Designing a nanobody against 8-oxo-dGTP diphosphatase

A surface rich in charged and polar groups poses a chemical problem: each group that a binder buries gives up its contact with water and needs a partner in return. The site considered here, on 8-oxo-dGTP diphosphatase from an Omnitrophica bacterium, mixes such groups with a few aliphatic side chains across helix, strand and loop. The binder is a nanobody (VHH). All structures and effects described come from structure prediction, and none has been tested in a binding experiment.

Target sequence: MKSATAGVIWDQDQVLIAKRRKDEYWEFPGGKIEPGESAQECLIREIREELSISIRIEEYLARIQGRFRGRDMDLHAFHAVWVAGDLDLSVHTEVRRIDPLELPQYRFIHEDREIVKIIKP

Starting nanobody: QVQLQESGGGLVQAGGSLRLSCAVSGSNFRILSVDWYRQAPGKQRELVASLVGSGSTLYADSVKGRFTITRDNAKNTVYLQMNSLKPEDTAVYYCHAMGISRGDPFATYDYWGQGTQVTVSS

Predicted complex (target, then binder):
């Protein structure tokens, strides 16, 4: 079973959300953890690759486990802050900075709905 | 438990070069990234260069092509080579690292050095 990461990335009071190309659902950006890699290393790497920005991880948020479409899911979520860089998207069609109160207006992939529940005021 | 010691700052004429060093010491930790920040008088601290474990680098636009961040894993030291220095580069330069301890792999910690002054005269 491979674990994955997701980043709840803050730009001041706004959170980044990203729209997936293949199904147009929204997600918190991240990816699969590679062998020998910590969850934090994975998140930093994926965000550099996908968004071209630098983040600072502030806090572990949650571990979300489950089974979806015949696959086991093991997701590590972190709070992070956007430190530097200009967005340059390689895999997503759109990134938005939104007020967290707006999160319920967006259609998230299944596992990330659990993150929304945790961070919604 | 983790210490960052900057060195290599000083006074240099415009057009000159300096190499800053950040020696990382301590035990029972894994470093995720090492970055250089700078703060000029009256200004906010800004990221200058970032180096993550994968080897990926990121630079502030104001220093691209002039500054290079590198790592010597054997010495646990990160360098910032600063070429073609301008008076606008005058600042206190800080080394910053993110790390995790071996005992709590989900807690992430920030470490800061005390800074080293770089002054570029015209």
């Amino acid at each position: 079973m491979k674990s994955a990461t997701a980043g709840v990335i803050w730009d001041q009071d706004q959170v980044l959300i990203a729209k997936r190309r293949k199904d147009e659902y929204w997600e918190f950006p991240g990816g699969k953890i590679e062998p020998g890699e910590s969850a934090q290393e994975c998140l930093i790497r994926e965000i550099r690759e996908e968004l071209s920005i630098s983040i600072r991880i502030e806090e572990y948020l949650a571990r979300i486990q489950g089974r979806f479409r015949g696959r086991d899911m093991d997701l590590h979520a972190f709070h992070a802050v956007w430190v530097a860089g200009d967005l340059d998207l390689s895999v997503h069609t759109e990134v938005r900075r939104i007020d967290p109160l707006e999160l319920p207006q967006y259609r998230f992939i299944h596992e990330d709905r659990e993150i929304v529940k945790i961070i919604k005021p | 438990q983790v210490q960052l010691q900057e060195s290599g700052g000083g006074l240099v004429q415009a057009g000159g070069s300096l190499r800053l060093s950040c020696a990382v010491s301590g035990s029972n930790f894994r470093i995720l990234s090492v970055d250089w920040y700078r703060q000029a008088p009256g200004k906010q601290r800004e990221l200058v260069a970032s180096l993550v474990g994968s080897g990926s680098t990121l630079y502030a636009d104001s220093v691209k092509g002039r500054f290079t961040i590198t790592r010597d894993n054997a010495k646990n030291t990160v360098y910032l080579q600063m070429n073609s220095l301008k008076p606008e580069d005058t600042a206190v330069y800080y080394c910053h690292a993110m790390g995790i301890s071996r005992g709590d792999p989900f807690a992430t910690y920030d470490y800061w050095g005390q800074g080293t002054q770089v002054t570029v005269s015209s």

Residues are numbered sequentially along each chain, not by an antibody scheme. In the starting model, the binder's CDR1 meets target Q40, E41 and I44, and CDR2 gathers around target I44 and R48. CDR3 runs from target Q40 to the strand bearing R56 and I57, while framework residues Y37 and L47 rest against target V83. Each round makes substitutions in the incumbent, the best design so far, and is judged against it.

Round 1. As a result of M98→Q in CDR3, predicted affinity is neither gained nor lost. The methionine lies against target I44, R56 and I57. Glutamine keeps the contacts with R56 and I57 and hydrogen-bonds to the I57 backbone, but leaves I44, and binder D110 loses its contact with target R56. The polar gain plausibly offsets the lost packing. The starting design remains the incumbent.

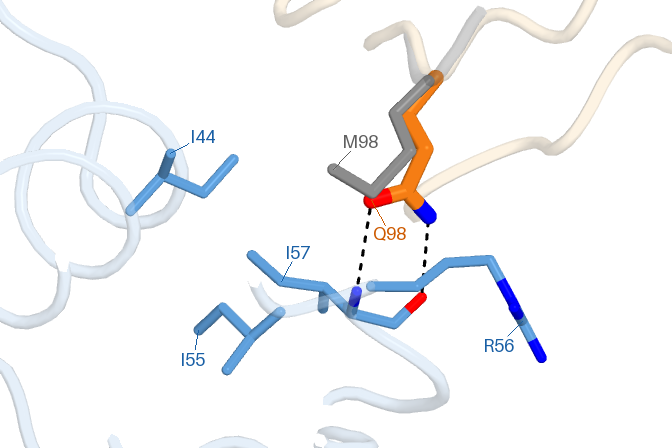
Binder M98→Q beside target I44, I55, R56 and I57, with the old side chain gray, the new one orange and target residues blue. The close-ups each come from a single predicted structure, whose polar contacts are dashed; the discussion ignores those that don't recur across predictions.

Round 2. In the mutant carrying R30→A, S50→Q, I100→S and P105→V, predicted binding is greatly diminished. The complex cannot be modelled with confidence. In the incumbent, R30 forms a salt bridge with target E41 and hydrogen-bonds to the target G36 backbone, S50 hydrogen-bonds to target R48, and I100 and P105 engage target Q40. All three CDRs change at once, so no single cause can be assigned, and the set is discarded.

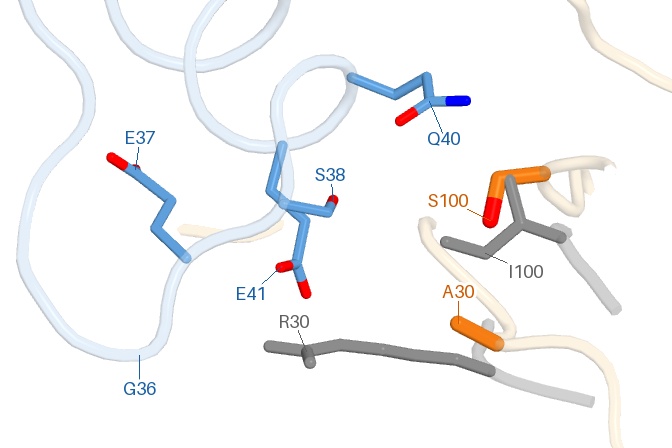
R30→A and I100→S, overlaid on the earlier pose, near target G36, Q40 and E41.

Round 3. With L32→H and S50→G, the binder likely ranks far below the incumbent. No reliable binding mode emerges. L32 in CDR1 nestles among target Q40, E41 and I44, where a polar ring may fit less well, and glycine has no hydroxyl to offer target R48. Either could be responsible; neither is kept.

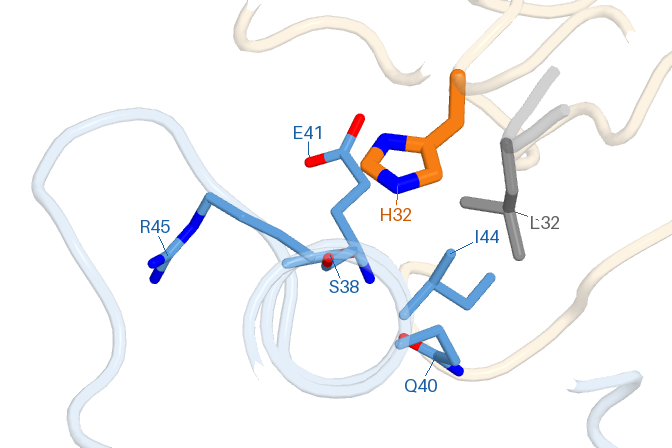
L32→H with target Q40, E41, I44 and R45.

Round 4. The substitution G53→S in CDR2 is predicted to stabilize the complex. Glycine makes no consistent contact, whereas serine just reaches target E41. So light a touch does not fully explain the gain, although a hydroxyl suits a neighboring carboxylate and serine may also restrain the loop. This variant becomes the incumbent.

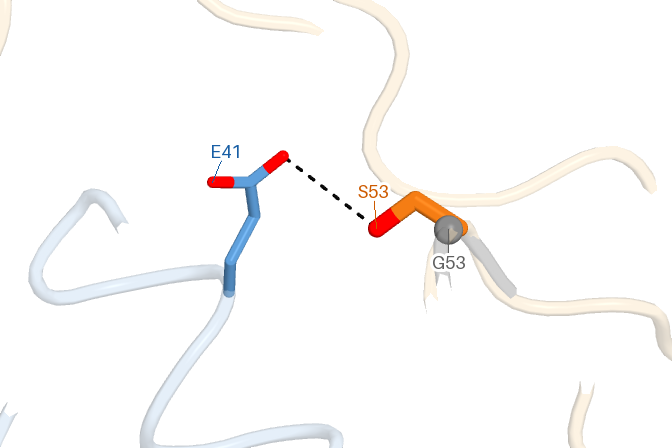
G53→S beside target E41.

Round 5. As a result of D110→K in CDR3, predicted affinity is lost. Like the aspartate, the lysine lies against target R56, and it adds hydrogen bonds to the backbone of target I57 and E58. Binder H96 settles against target R56, while binder Y37 parts from target V83. In this setting, the new bonds may not repay that shift and the placing of a positive charge beside an arginine. The incumbent stands.

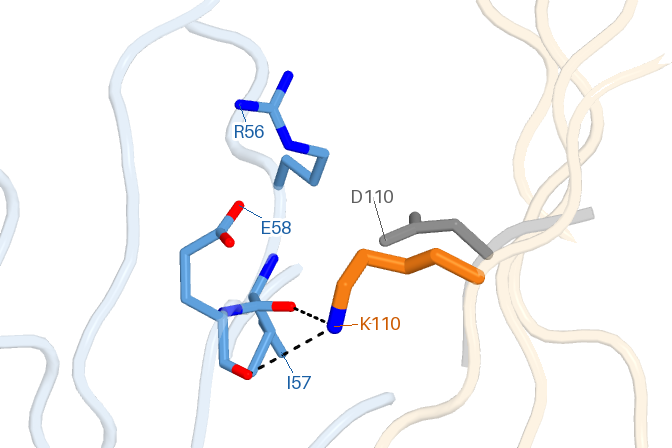
D110→K with target R56, I57 and E58.

Round 6. In the L58→F mutant, predicted binding is sharply diminished. The model gives no trustworthy docked position. L58 in CDR2 fits among target R48, I53, S54, A84 and G85. Since phenylalanine is also hydrophobic, the likely difficulty is shape: a rigid ring may not fit the space that leucine fills. Leucine is retained.

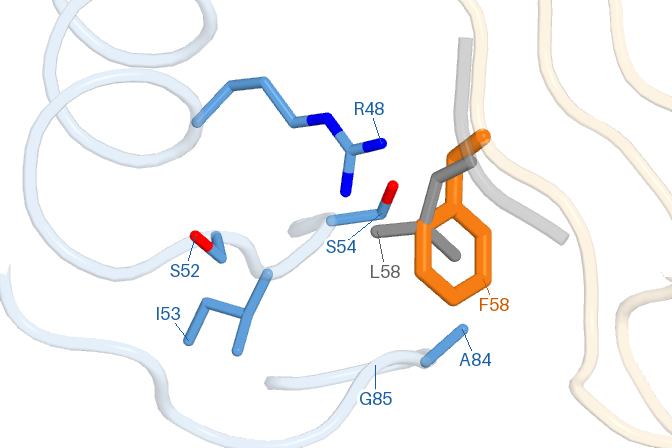
L58→F among target R48, I53, S54, A84 and G85.

Round 7. With S54→T and P105→N, the binder likely ranks far below the incumbent. Binder position 54 has no persistent target contact either way, and N105 keeps the backbone hydrogen bond to target Q40. Elsewhere, binder Y37 leaves target V83 and binder F106 leaves target H76. These changes hardly account for so large a drop; the loss of proline's rigidity in CDR3 is one possibility. Both substitutions are dropped.

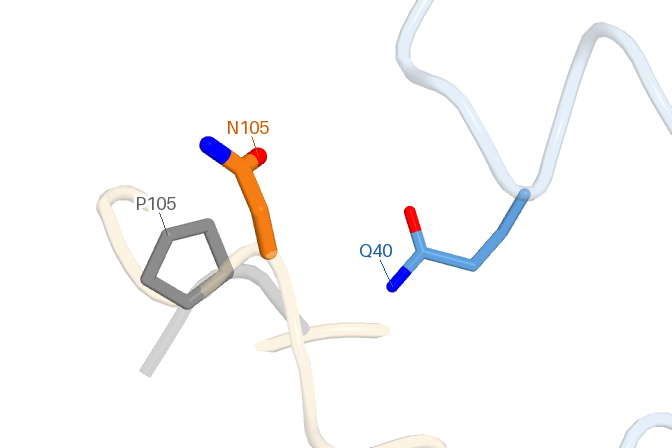
P105→N beside target Q40.

Round 8. Together, L32→I, S50→N, L58→Y and I100→P are predicted to destabilize the complex severely. The binder's placement becomes uncertain. The set alters side chains that meet target I44, R48 and Q40, and proline also constrains the CDR3 backbone. Tyrosine at 58 recalls the aromatic ring of round 6, but its share cannot be separated here. The incumbent is unchanged.

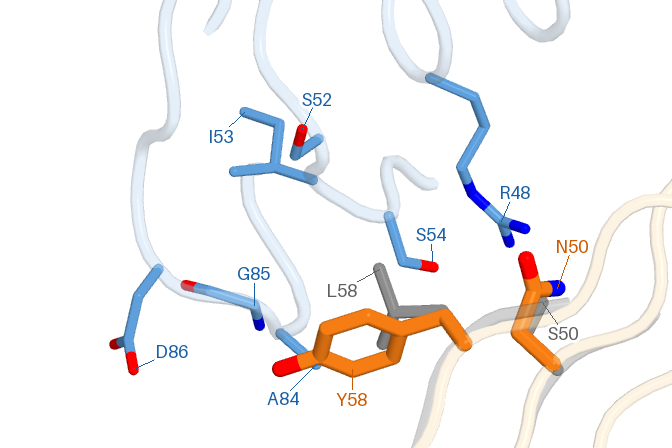
L58→Y and S50→N, superposed on the earlier pose, near target R48, I53, S54 and G85.

Round 9. As a result of R30→D and I100→T, predicted affinity is lost. T100 still rests on target Q40, as the isoleucine does. D30, however, makes no lasting contact, giving up the salt bridge to target E41 and the hydrogen bond to the target G36 backbone. Charge reversal beside a glutamate is the more plausible cause, though it is not tested alone. Neither change is carried forward.

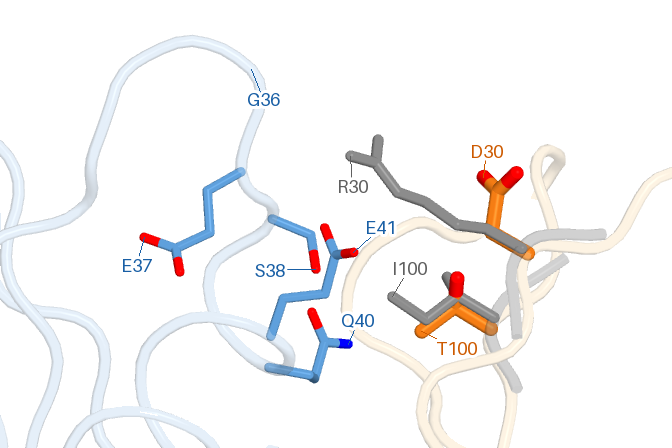
R30→D and I100→T near target G36, Q40 and E41.

Round 10. In the mutant carrying S50→A and H96→R, predicted binding is greatly diminished. No dependable pose is found. Alanine removes the hydroxyl that bonds to target R48, while arginine puts a long cation where H96 of CDR3 only brushes target R56. Both are chemically plausible liabilities, and the pair is set aside.

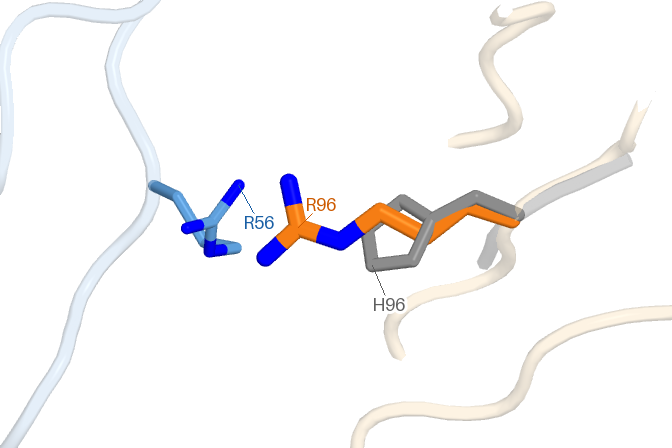
H96→R, overlaid on the earlier pose, beside target R56.

Round 11. With I31→R in CDR1, the binder likely ranks far below the incumbent. The complex is no longer confidently placed. I31 only grazes target E41, which might seem a good partner for arginine, so the contacts do not explain the result. The isoleucine may instead support the shape of CDR1, and it stays.

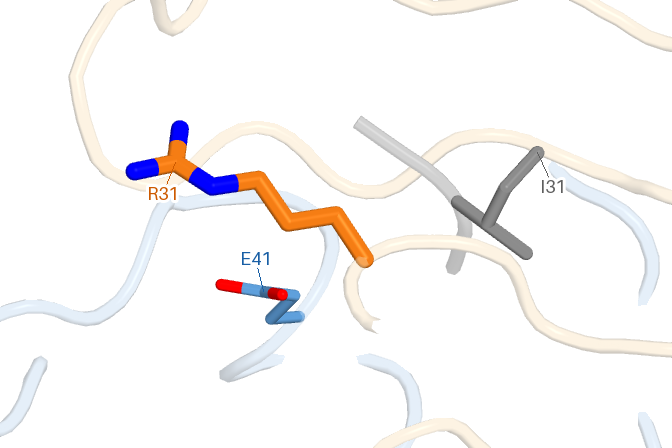
I31→R, superposed on the earlier pose, beside target E41.

Round 12. The substitution D110→S is predicted to destabilize the complex. The short serine scarcely reaches target R56, against which aspartate packs, and binder R30 loses its packing on target E41. Reduced contact, perhaps along with the loss of a negative charge near the arginine, may account for the decline. The incumbent keeps D110.

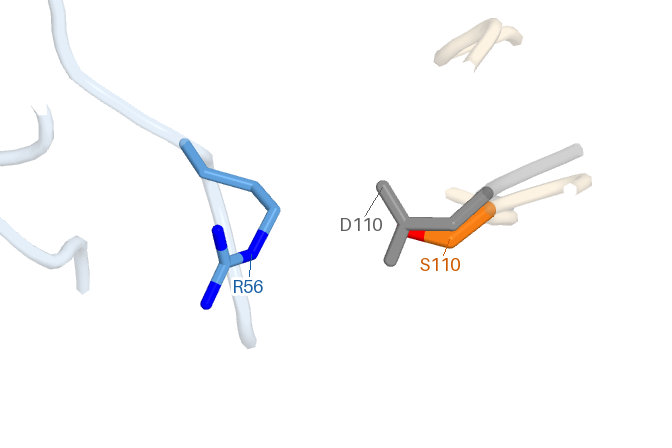
D110→S beside target R56.

Round 13. As a result of V52→I, F106→G, A107→G and D110→K, predicted affinity is gained. In CDR2, the larger I52 keeps valine's contact with target I44 and extends to target R48. G106 gives up the phenylalanine's packing on target Y60 and H76, only skimming Q40 and Y60, and position 107 stays in faint contact with target Q40. K110 again lies along target R56 and bonds to the backbone of I57 and E58. Binder R30 no longer packs on target E41, nor binder L58 on target G85.

Because D110→K alone is unfavorable in round 5, context evidently matters. The glycines may let CDR3 accommodate the lysine, or the gain may come from I52. All four substitutions enter the new incumbent.

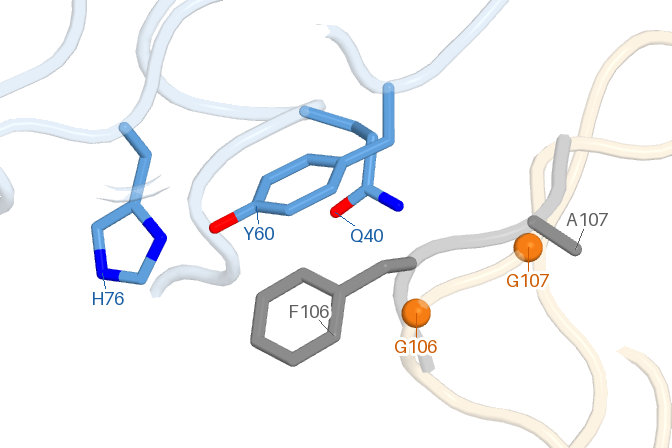
F106→G and A107→G with target Q40, Y60 and H76.

Round 14. In the mutant carrying M98→Q and S101→N, predicted binding is enhanced. Q98 gives up the methionine's packing on target R56 and I57, but this time stays against target I44 and hydrogen-bonds to the backbone of target I55 and I57. Position 101 in CDR3 has no regular target contact before or after. Binder G107 gains a backbone hydrogen bond to target Q40, binder L58 returns to target G85, and K110 loses its bond to target E58.

The amide may be better placed than in round 1, although a contribution from N101 cannot be excluded. Both substitutions are carried forward.

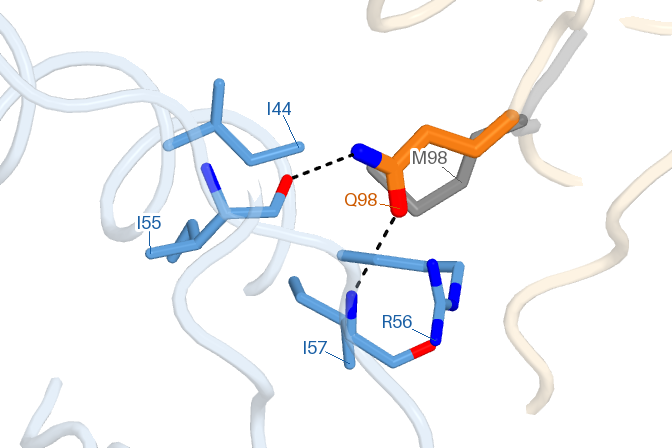
M98→Q with target I44, I55, R56 and I57.

Round 15. With R102→L, G103→D, G107→A and K110→N, all in CDR3, the binder likely ranks below the incumbent. Positions 102 and 103 remain without stable target contacts. A107 loses the backbone hydrogen bond to target Q40, and the shorter N110 still meets target R56 but no longer bonds to the I57 backbone. Binder Q98 moves from target I44 onto R56, while binder L58 picks up target S54. The lost hydrogen bonds offer a reasonable explanation, and the set is not adopted.

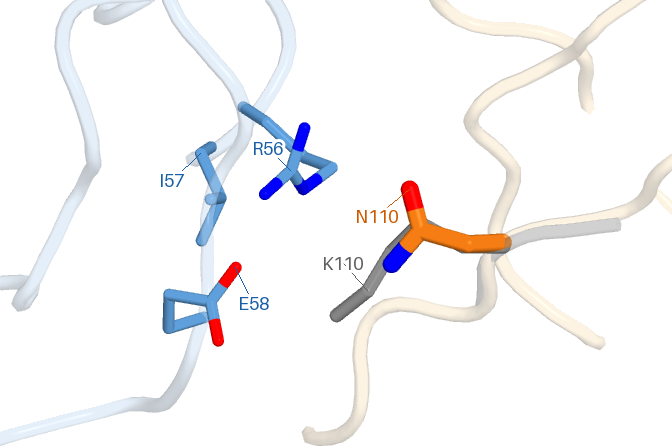
K110→N with target R56, I57 and E58.

Round 16. Together, L32→E, S50→W, P105→A and G106→T are predicted to destabilize the complex severely. No binding geometry can be trusted. Glutamate would bring a like charge toward target E41, and tryptophan would add great bulk where serine bonds to target R48. The other changes alter CDR3 next to target Q40. Their effects cannot be disentangled, and the incumbent stands.

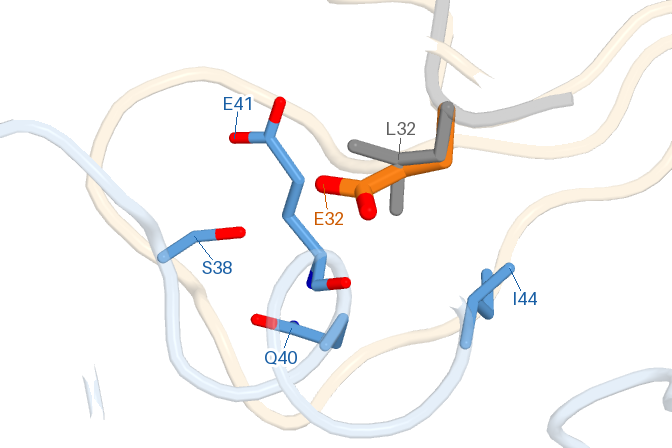
L32→E, overlaid on the earlier pose, near target Q40, E41 and I44.

Round 17. As a result of L32→R, T57→D, L58→F and H96→N, much predicted affinity is lost. Again the model settles on no credible pose. R32 replaces a hydrophobic contact with target I44 by a charged group, while T57 and H96 had only light contacts with target R48 and R56, respectively. L58→F is very damaging by itself in round 6 and may suffice here. None of the changes is kept.

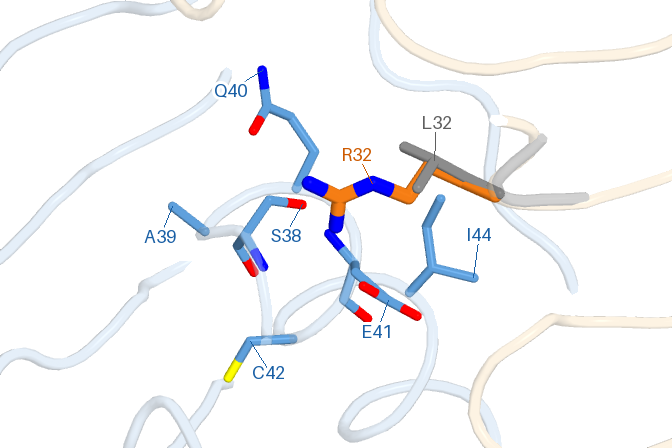
L32→R, superposed on the earlier pose, near target Q40, E41 and I44.

The best design overall is that of round 14, carrying V52→I, G53→S, M98→Q, S101→N, F106→G, A107→G and D110→K. It is predicted to bind far better than the starting nanobody, and its interface is modelled with confidence. In this final model, binder S53 hydrogen-bonds to target E41 and binder S54 rests against target R45.

Final nanobody: QVQLQESGGGLVQAGGSLRLSCAVSGSNFRILSVDWYRQAPGKQRELVASLISSGSTLYADSVKGRFTITRDNAKNTVYLQMNSLKPEDTAVYYCHAQGINRGDPGGTYKYWGQGTQVTVSS

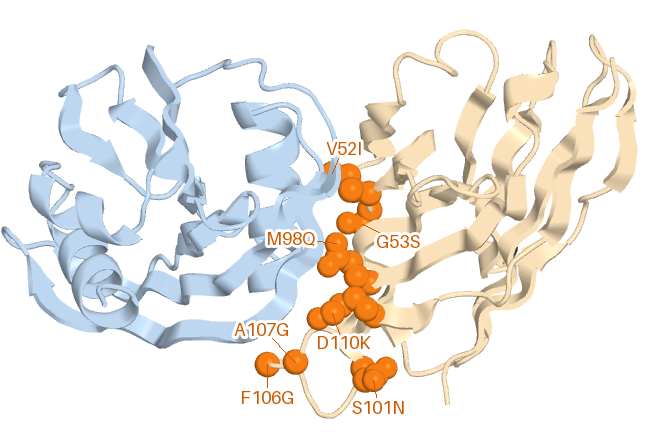
The whole final complex, with the target pale blue, the binder pale orange and side chains that differ from the start as orange spheres.

The predictions favor a binder that covers target I44 and the flank of R48 with aliphatic side chains, supplied by L32, I52 and L58, and that gives the surrounding polar groups suitable partners. These are an arginine at binder position 30 and a serine at 53 for target E41, and a small hydroxyl at 50 for target R48. The support for L32 and S50 is indirect, since each changes only alongside other substitutions.

In CDR3, the favored arrangement engages target Q40 through I100, T108 and the backbone of P105 and G107. It meets the backbone of the target's I55–I57 strand with long hydrogen-bond donors, Q98 and K110. These two appear in improved designs only in combination, so they are best kept with the glycines at 106 and 107 and the other accompanying changes.

The clearest things to avoid, on these predictions, are an aromatic ring at binder position 58 and arginine at 31. An acid at 30, a short side chain at 110 and replacement of L32, S50 or P105 also accompany weaker predicted binding.